The target was a DUF4279 domain-containing protein from Comamonadaceae. Its binding site consisted mostly of β-strands, together with adjoining loops and a short stretch of helix.

Target sequence: MARISTKVRRRAERGVRRRDKILADPAYRGTPRLYRFDASLRIAGIGEQHDAMQLRTGIEPTHAVRKGEPRFAGKRWQEDLWLLNSPLGGVASLDAHLQWLWQTIAPHQDYFRQLIALSSSAELVLGCFSESPYPYLTVESDSLHLLRELKLGVSFNFTCV

Starting minibinder, 94 residues: MADVRERAREIAENAIESLREYADVEGYSVNVAETEDGENVSITLRFTLLNPPKSIRFHVDGFRSPGVIPKEQIPEGKLVELRSGRRVVLPFPD

Here is the predicted structure of the unmutated complex.
């Protein structure tokens, strides 16, 4: 038996009613999506290489911070970060996001191998927002080049909405 | 609230077991975030692929109870920034 608190149940019921109200609104023309995806390449602890990366590759990061910059709630970044997000929208497949990232960095893959080797961490960060309570997806071989060619960890976030 | 987190942990552990065939799993984390229209539960899996297969299949057994994770129209919710840099309704815990 599920031991869900009354507060959690009430909030969930409120969300269902709000969703139903929005979808029934004649002005709303959007079709619900089962999945939204994103993908990012995250490299941390590269220090001086931050400036050299854009000059060397021509790739503009989506987000870059240096050690000591303000973060959240009075905290500061303990390490520099270089982040490249796939620019495709959330309705694009996870394969498409992965292929975009690979196509972008592949011309510079030897440089990225060296950069990752000296970094403190390098990750492929994947996100899935699922309208289905039972998320299920497949990533095809042609989308795995990034993971085959680079030494990356993977962080995969599933959020069921 | 405790049952929600424990169920998410069980789901994450099952997903990790399916990954061990082709990944070195570092672990997982579970985050429960309050949104404008309810609560979202997110599961983050961390792993390194050892021998990337021809394809990877992710199957996460989701929540059976609609009362745990309400469906939402994301563009009108509270914005939070994920570790990926994406701005969504749910915070990214790590």
């Amino acid at each position: 038996m599920a031991r869900i608190s009354t507060k959690v149940r009430r909030r969930a019921e409120r969300g269902v009613r709000r969703r139903d109200k929005i979808l029934a609104d004649p002005a709303y023309r959007g079709t619900p999506r089962l999945y939204r995806f994103d993908a990012s390449l995250r490299i941390a602890g590269i220090g001086e290489q931050h400036d050299a990366m854009q000059l060397r590759t021509g790739i503009e990061p989506t987000h870059a911070v240096r050690k000591g910059e303000p973060r959240f709630a009075g905290k500061r970044w303990q390490e520099d970060l270089w982040l490249l997000n796939s620019p495709l929208g959330g309705v694009a497949s996870l394969d498409a996001h992965l292929q975009w990232l690979w196509q972008t960095i592949a011309p510079h893959q030897d440089y990225f191998r060296q950069l990752i080797a000296l970094s403190s961490s390098a990750e492929l960060v994947l996100g899935c927002f699922s309208e289905s309570p039972y998320p299920y997806l497949t990533v095809e071989s042609d989308s795995l080049h990034l993971l085959r060619e680079l030494k990356l960890g993977v962080s995969f976030n599933f959020t069921c909405v | 609230m405790a049952d929600v987190r424990e169920r998410a942990r069980e789901i994450a552990e099952n997903a990790i077991e399916s990954l061990r065939e082709y990944a070195d799993v570092e672990g997982y984390s579970v985050n429960v975030a309050e949104t404008e229209d309810g609560e979202n539960v997110s599961i983050t899996l961390r792993f390194t692929l050892l021998n990337p297969p021809k394809s990877i299949r992710f199957h996460v057994d989701g929540f059976r109870s609609p009362g745990v994770i309400p469906k939402e129209q994301i563009p009108e919710g509270k914005l939070v920034e994920l570790r990926s840099g994406r701005r969504v309704v749910l915070p990214f815990p790590d």

All structures and binding effects described here were inferred by computation, and none was measured. Each design was made from the best sequence up to that point, the parent sequence, and compared with it.

The first design changed proline 53 to aspartate and yielded a binder predicted to be equivalent to the parent sequence. The position lay in a binder loop, but neither version could be placed reliably on the target, so there were no contacts to interpret. Proline stayed.

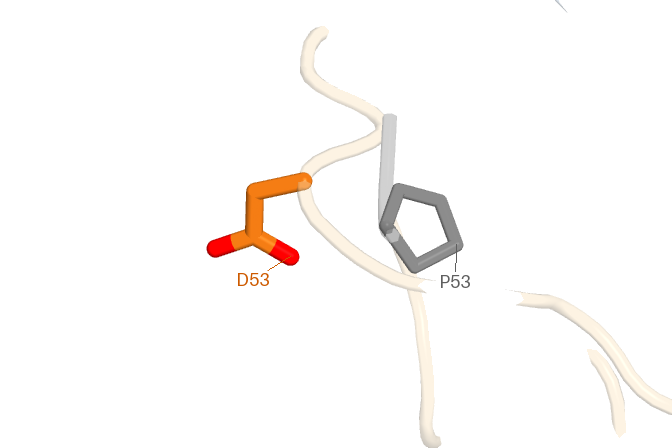
Proline 53 to aspartate, with the old binder laid onto the new pose, the old side chain gray and the new one orange; target residues, blue in close-ups, are too distant to appear here. The close-ups each come from a single predicted structure, whose polar contacts are dashed; the description keeps to bonds found in a majority of the models.

With phenylalanine 58 changed to methionine, the binder again proved about equivalent in the prediction. A flexible hydrophobic chain took the place of an aromatic ring in strand 3, the docking remained uncertain, and the replacement was not kept.

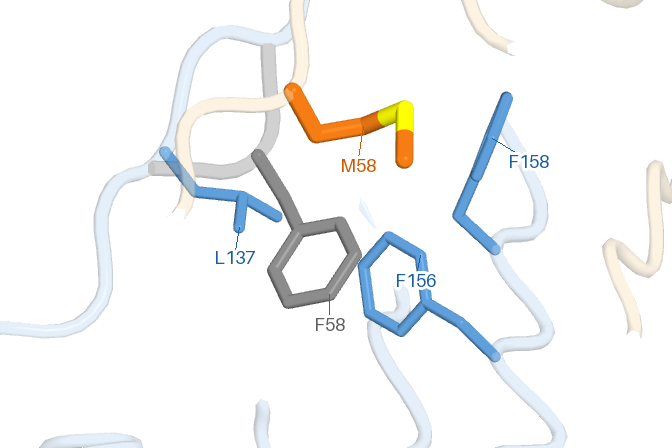
Phenylalanine 58 to methionine, superposed on the new pose, with target Leu137, Phe156 and Phe158.

Taken on its own, arginine 46 to glycine appeared to disfavor modelled binding. Glycine generally suits β-strands poorly and may have destabilized strand 2, although no dependable complex was available to support that reading. Arginine was retained.

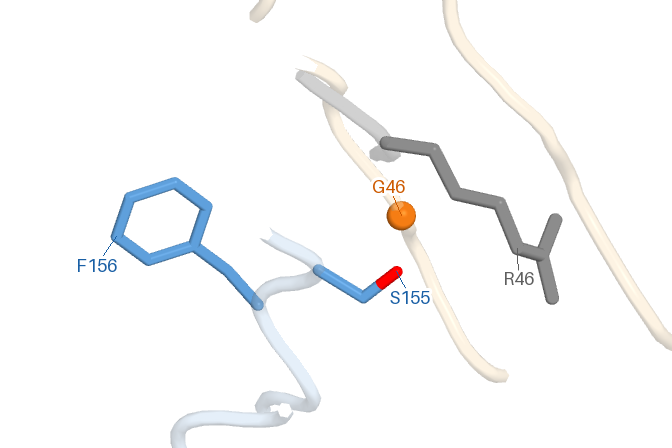
Arginine 46 to glycine, superposed on the new pose, with target Ser155 and Phe156.

Incorporating leucine 49 to tyrosine together with isoleucine 56 to tryptophan reduced predicted affinity. The larger aromatic side chains might have crowded strands 2 and 3, but the binding geometry was unresolved and their effects could not be separated. Both were dropped.

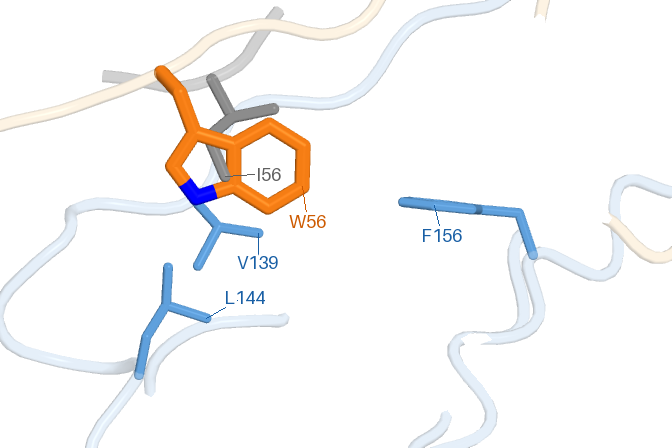
Isoleucine 56 to tryptophan, superposed on the new pose, with target Val139, Leu144 and Phe156.

Leucine 45 to glutamate yielded a binder computed to be looser. Neither version had a trustworthy placement, so I could only suspect that this strand 2 position needed a hydrophobic side chain. Leucine stayed.

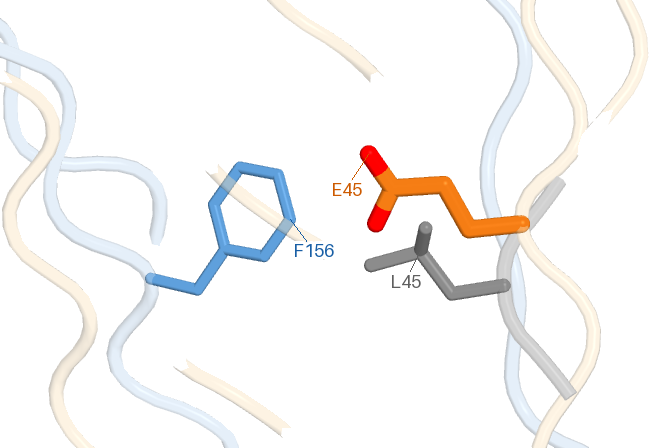
Leucine 45 to glutamate, superposed on the new pose, with target Phe156.

With proline 70 to alanine and lysine 78 to tyrosine installed, the binder was predicted to be far superior. Unlike its parent, it took up a well-defined position on the target. Tyr78, in strand 5, hydrogen-bonded to target Asp38 and lay against both that residue and Asn157, while Ala70, in strand 4, only grazed target Phe129. Tyrosine plausibly suited this polar patch by offering both a hydroxyl and a flat packing surface. Removing proline might equally have helped strand 4 by restoring a backbone amide hydrogen, so neither replacement could claim the credit. The design became the parent sequence.

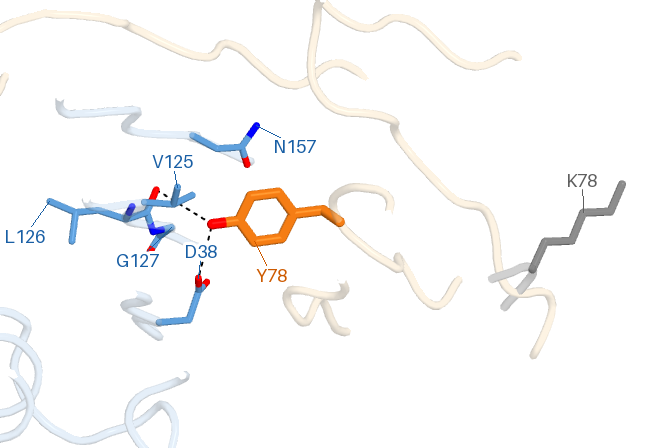
Lysine 78 to tyrosine, superposed on the new pose, with target Asp38, Val125, Leu126, Gly127 and Asn157.

By itself, isoleucine 69 to valine appeared neutral for predicted binding. This strand 4 isoleucine had only brushed target Arg36 and Phe129, and valine kept a marginal contact with Arg36. Elsewhere, the backbone of binder Pro53 lost its hydrogen bond to target Arg148. The missing methyl group probably mattered little at so peripheral a position, and the parent sequence stood.

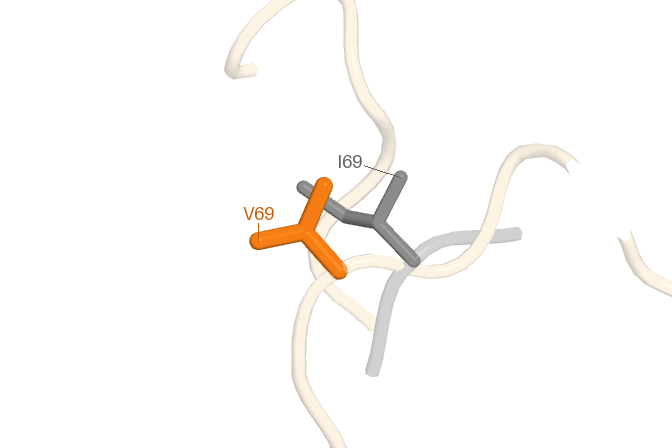
Isoleucine 69 to valine, superposed on the new pose, with no target residue near enough to draw.

Incorporating lysine 54 to glutamate and glutamate 76 to aspartate left expected affinity about the same. Binder residue 54 bonded to target Ser141 through main-chain atoms in both versions, which could explain why charge reversal was tolerated. In another loop, Glu76 had rested against target Phe72 and Trp77, whereas the shorter aspartate packed only against Phe72. Neither replacement was carried forward.

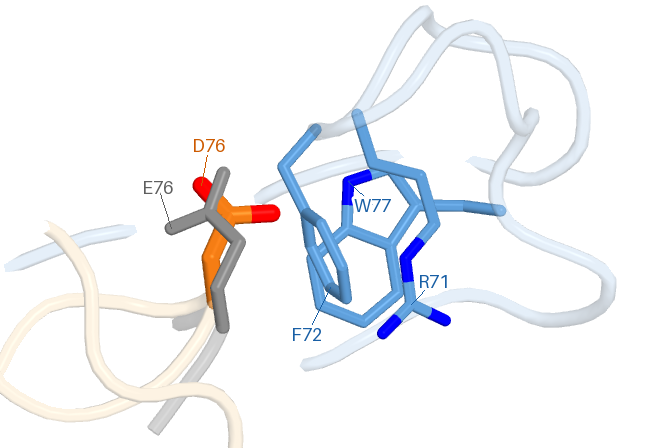
Glutamate 76 to aspartate, with target Arg71, Phe72 and Trp77.

Threonine 44 to valine yielded a far looser binder in the model. Threonine, in strand 2, had hydrogen-bonded to target Asn157. Valine has nearly the same shape but carries a methyl in place of the hydroxyl, and it merely rested against that residue. The bond from the binder's Pro53 backbone to target Arg148 also vanished, but that had happened with Val69 at no evident cost, making the hydroxyl the likelier explanation. Threonine was retained.

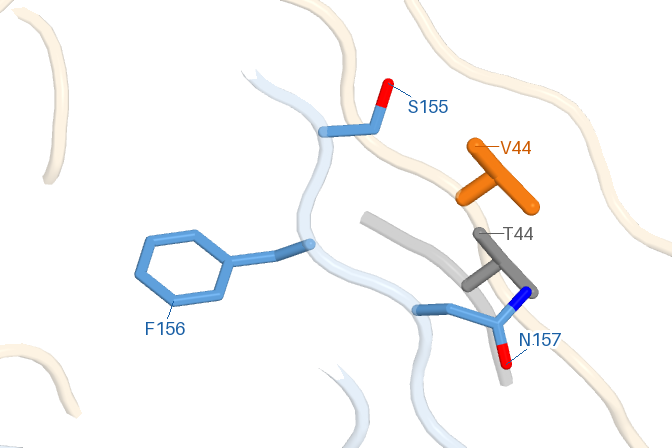
Threonine 44 to valine, with target Ser155, Phe156 and Asn157.

With phenylalanine 92 changed to isoleucine, the binder was predicted to be inferior. Both loop side chains lay against target Arg42, but an aromatic face may have been the better partner for its flat, positively charged guanidinium group. Contacts of mixed character appeared elsewhere: binder Asp61 formed a salt bridge with target Arg18, binder Arg7 approached that same positive charge, and binder Glu10 met target Arg11. Phenylalanine stayed.

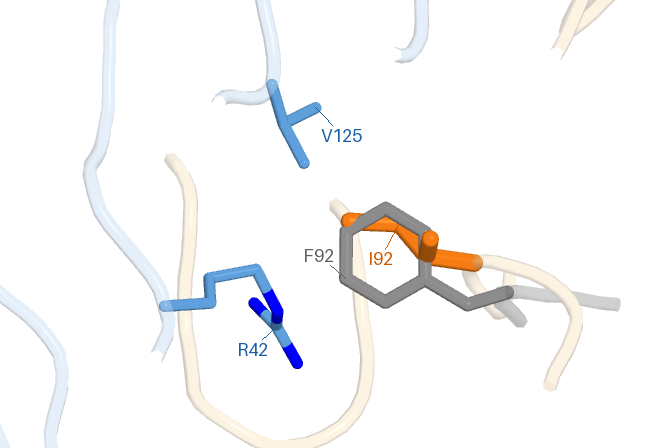
Phenylalanine 92 to isoleucine, with target Arg42 and Val125.

Taken alone, valine 68 to tyrosine appeared to disfavor computed binding strongly. This loop valine had nestled against target Phe129 and Val161. Tyrosine gave up both to lie on target Thr159, against which binder Lys71 no longer packed. I inferred that the ring was too large for valine's place and disturbed its neighbor. The design was set aside.

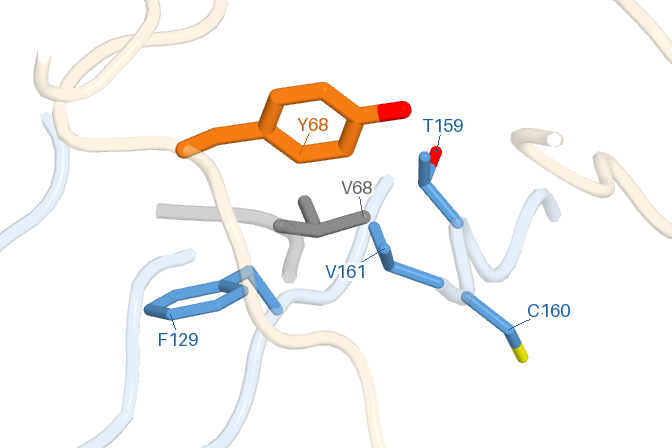
Valine 68 to tyrosine, with target Phe129, Thr159, Cys160 and Val161.

Incorporating leucine 45 to arginine sharply reduced predicted affinity. The main-chain hydrogen bond with target Phe156 survived, but packing against target Phe158 was lost, as was that of binder Gln73 against target Val125. Binder Arg7 again approached target Arg18, and binder Glu10 touched target Arg11. Since glutamate had also fared poorly here, this aromatic surface seemed to want a hydrophobic partner over a charge of either sign. Leucine was kept.

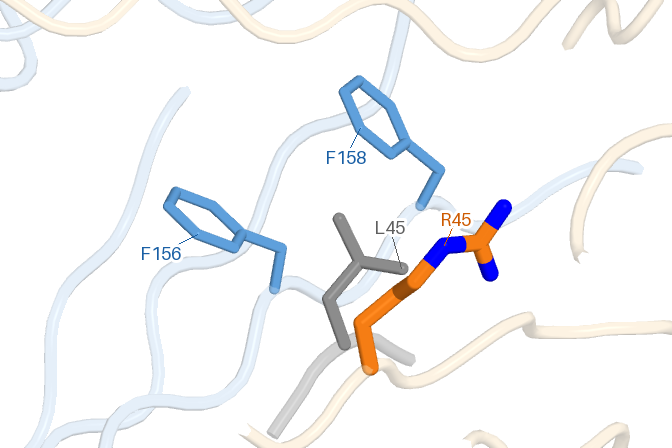
Leucine 45 to arginine, with target Phe156 and Phe158.

Aspartate 61 to asparagine, combined with tyrosine 78 to arginine, yielded a binder expected to be much looser. In its loop, Asp61 had leaned on target Tyr134, whereas asparagine only skimmed Pro133 and Tyr134. Arg78 looked reasonable locally: it traded tyrosine's hydrogen bond to target Asp38 for a salt bridge, bonded to Thr159 and lay along Gly127, Phe129 and Asn157. However, binder Lys71 lost its hydrogen bonds to target Asn157, Thr159 and the Cys128 backbone. Arginine may have displaced the lysine, though the paired replacements left the blame uncertain. Neither was kept.

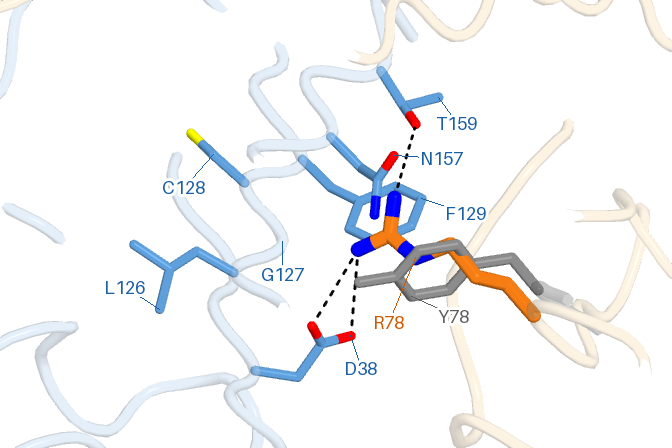
Tyrosine 78 to arginine, with target residues including Asp38, Gly127, Cys128, Phe129, Asn157 and Thr159.

With proline 53 to aspartate installed, this time alongside Ala70 and Tyr78, the binder proved far superior in the prediction. Proline had packed against target Leu144 and accepted a backbone hydrogen bond from Arg148. Aspartate instead formed a salt bridge with that helical arginine. Its neighbors appeared to take over proline's duties: binder Leu49 reached target Leu144, while binder Pro52 met target Leu147 and bonded through its backbone to Arg148. The same replacement had been neutral in the starting sequence, suggesting that the charge pair paid off only once the binder was well seated. This design became the parent sequence.

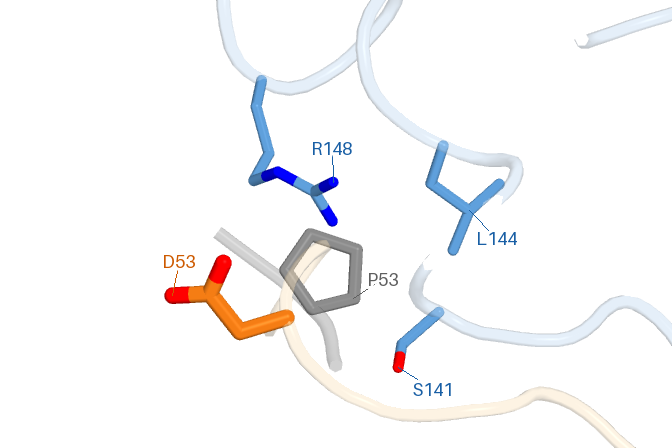
Proline 53 to aspartate, with target Ser141, Leu144 and Arg148.

On its own, asparagine 40 to valine appeared to favor modelled binding. Asparagine had made only glancing contact with target Cys160 and Val161, and valine added an equally faint one with Thr159. Further along strand 2, binder Val41 gained packing against target Cys160, and binder Arg46 gained a salt bridge to target Glu123 and a hydrogen bond to Ser155. In exchange, binder Pro52 left target Leu147, and binder Phe63 lost its packing against target Ser130 and its main-chain bond with Pro133. Valine's preference for β-structure may have steadied the strand, since its own contacts explained little. The replacement was kept.

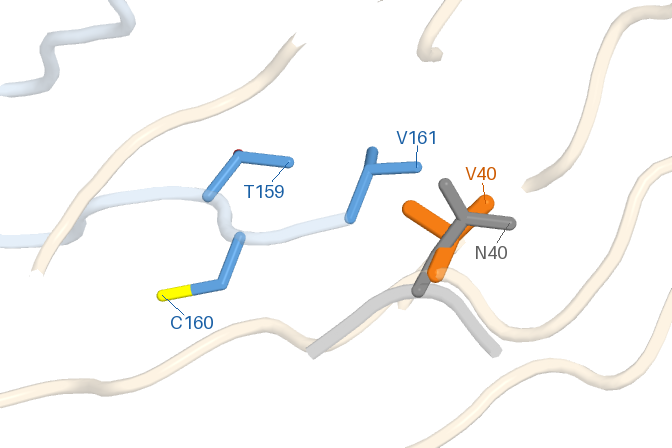
Asparagine 40 to valine, with target Thr159, Cys160 and Val161.

The best design overall carried Val40, Asp53, Ala70 and Tyr78. It was predicted to bind far better than the start, with a confidently modelled interface.

Final sequence: MADVRERAREIAENAIESLREYADVEGYSVNVAETEDGEVVSITLRFTLLNPDKSIRFHVDGFRSPGVIAKEQIPEGYLVELRSGRRVVLPFPD

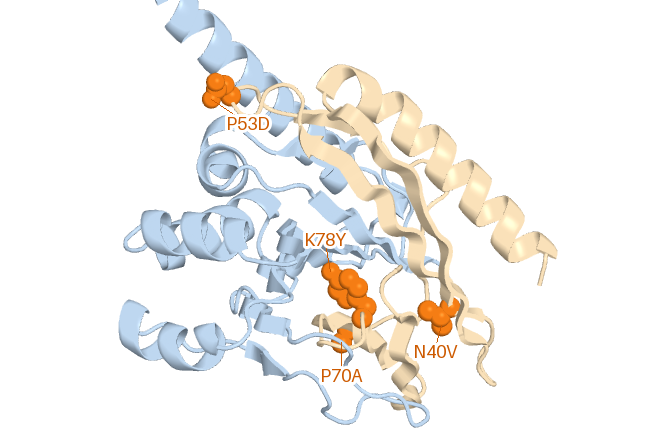
The whole final complex, with the target pale blue, the binder pale orange and the side chains that differ from the start as orange spheres.

Taken together, the predictions favored a binder that paired its strands with the target's. Binder residues 41, 43, 45 and 47 made main-chain hydrogen bonds with target Cys160, Phe158, Phe156 and Val154, while binder residues 56 and 58 paired with target Val139 and Leu137. Along strand 2, the preferred side chains were a strand-forming valine at 40, a hydroxyl at 44 for target Asn157, a hydrophobic group at 45 for Phe158, and arginine at 46 near Glu123.

Around that core, the models favored an acid at binder position 53 facing target Arg148, a compact hydrophobic residue at 68, an aromatic ring at 92 against target Arg42, and Ala70 with Tyr78 as a pair, leaving Lys71 room for its hydrogen bonds. Binder positions 54, 69 and 76 tolerated the replacements tried. The changes to avoid, by these predictions, were charge at 45, glycine at 46, loss of the hydroxyl at 44, bulk at 68, large aromatics at 49 and 56 together, and Asn61 combined with Arg78.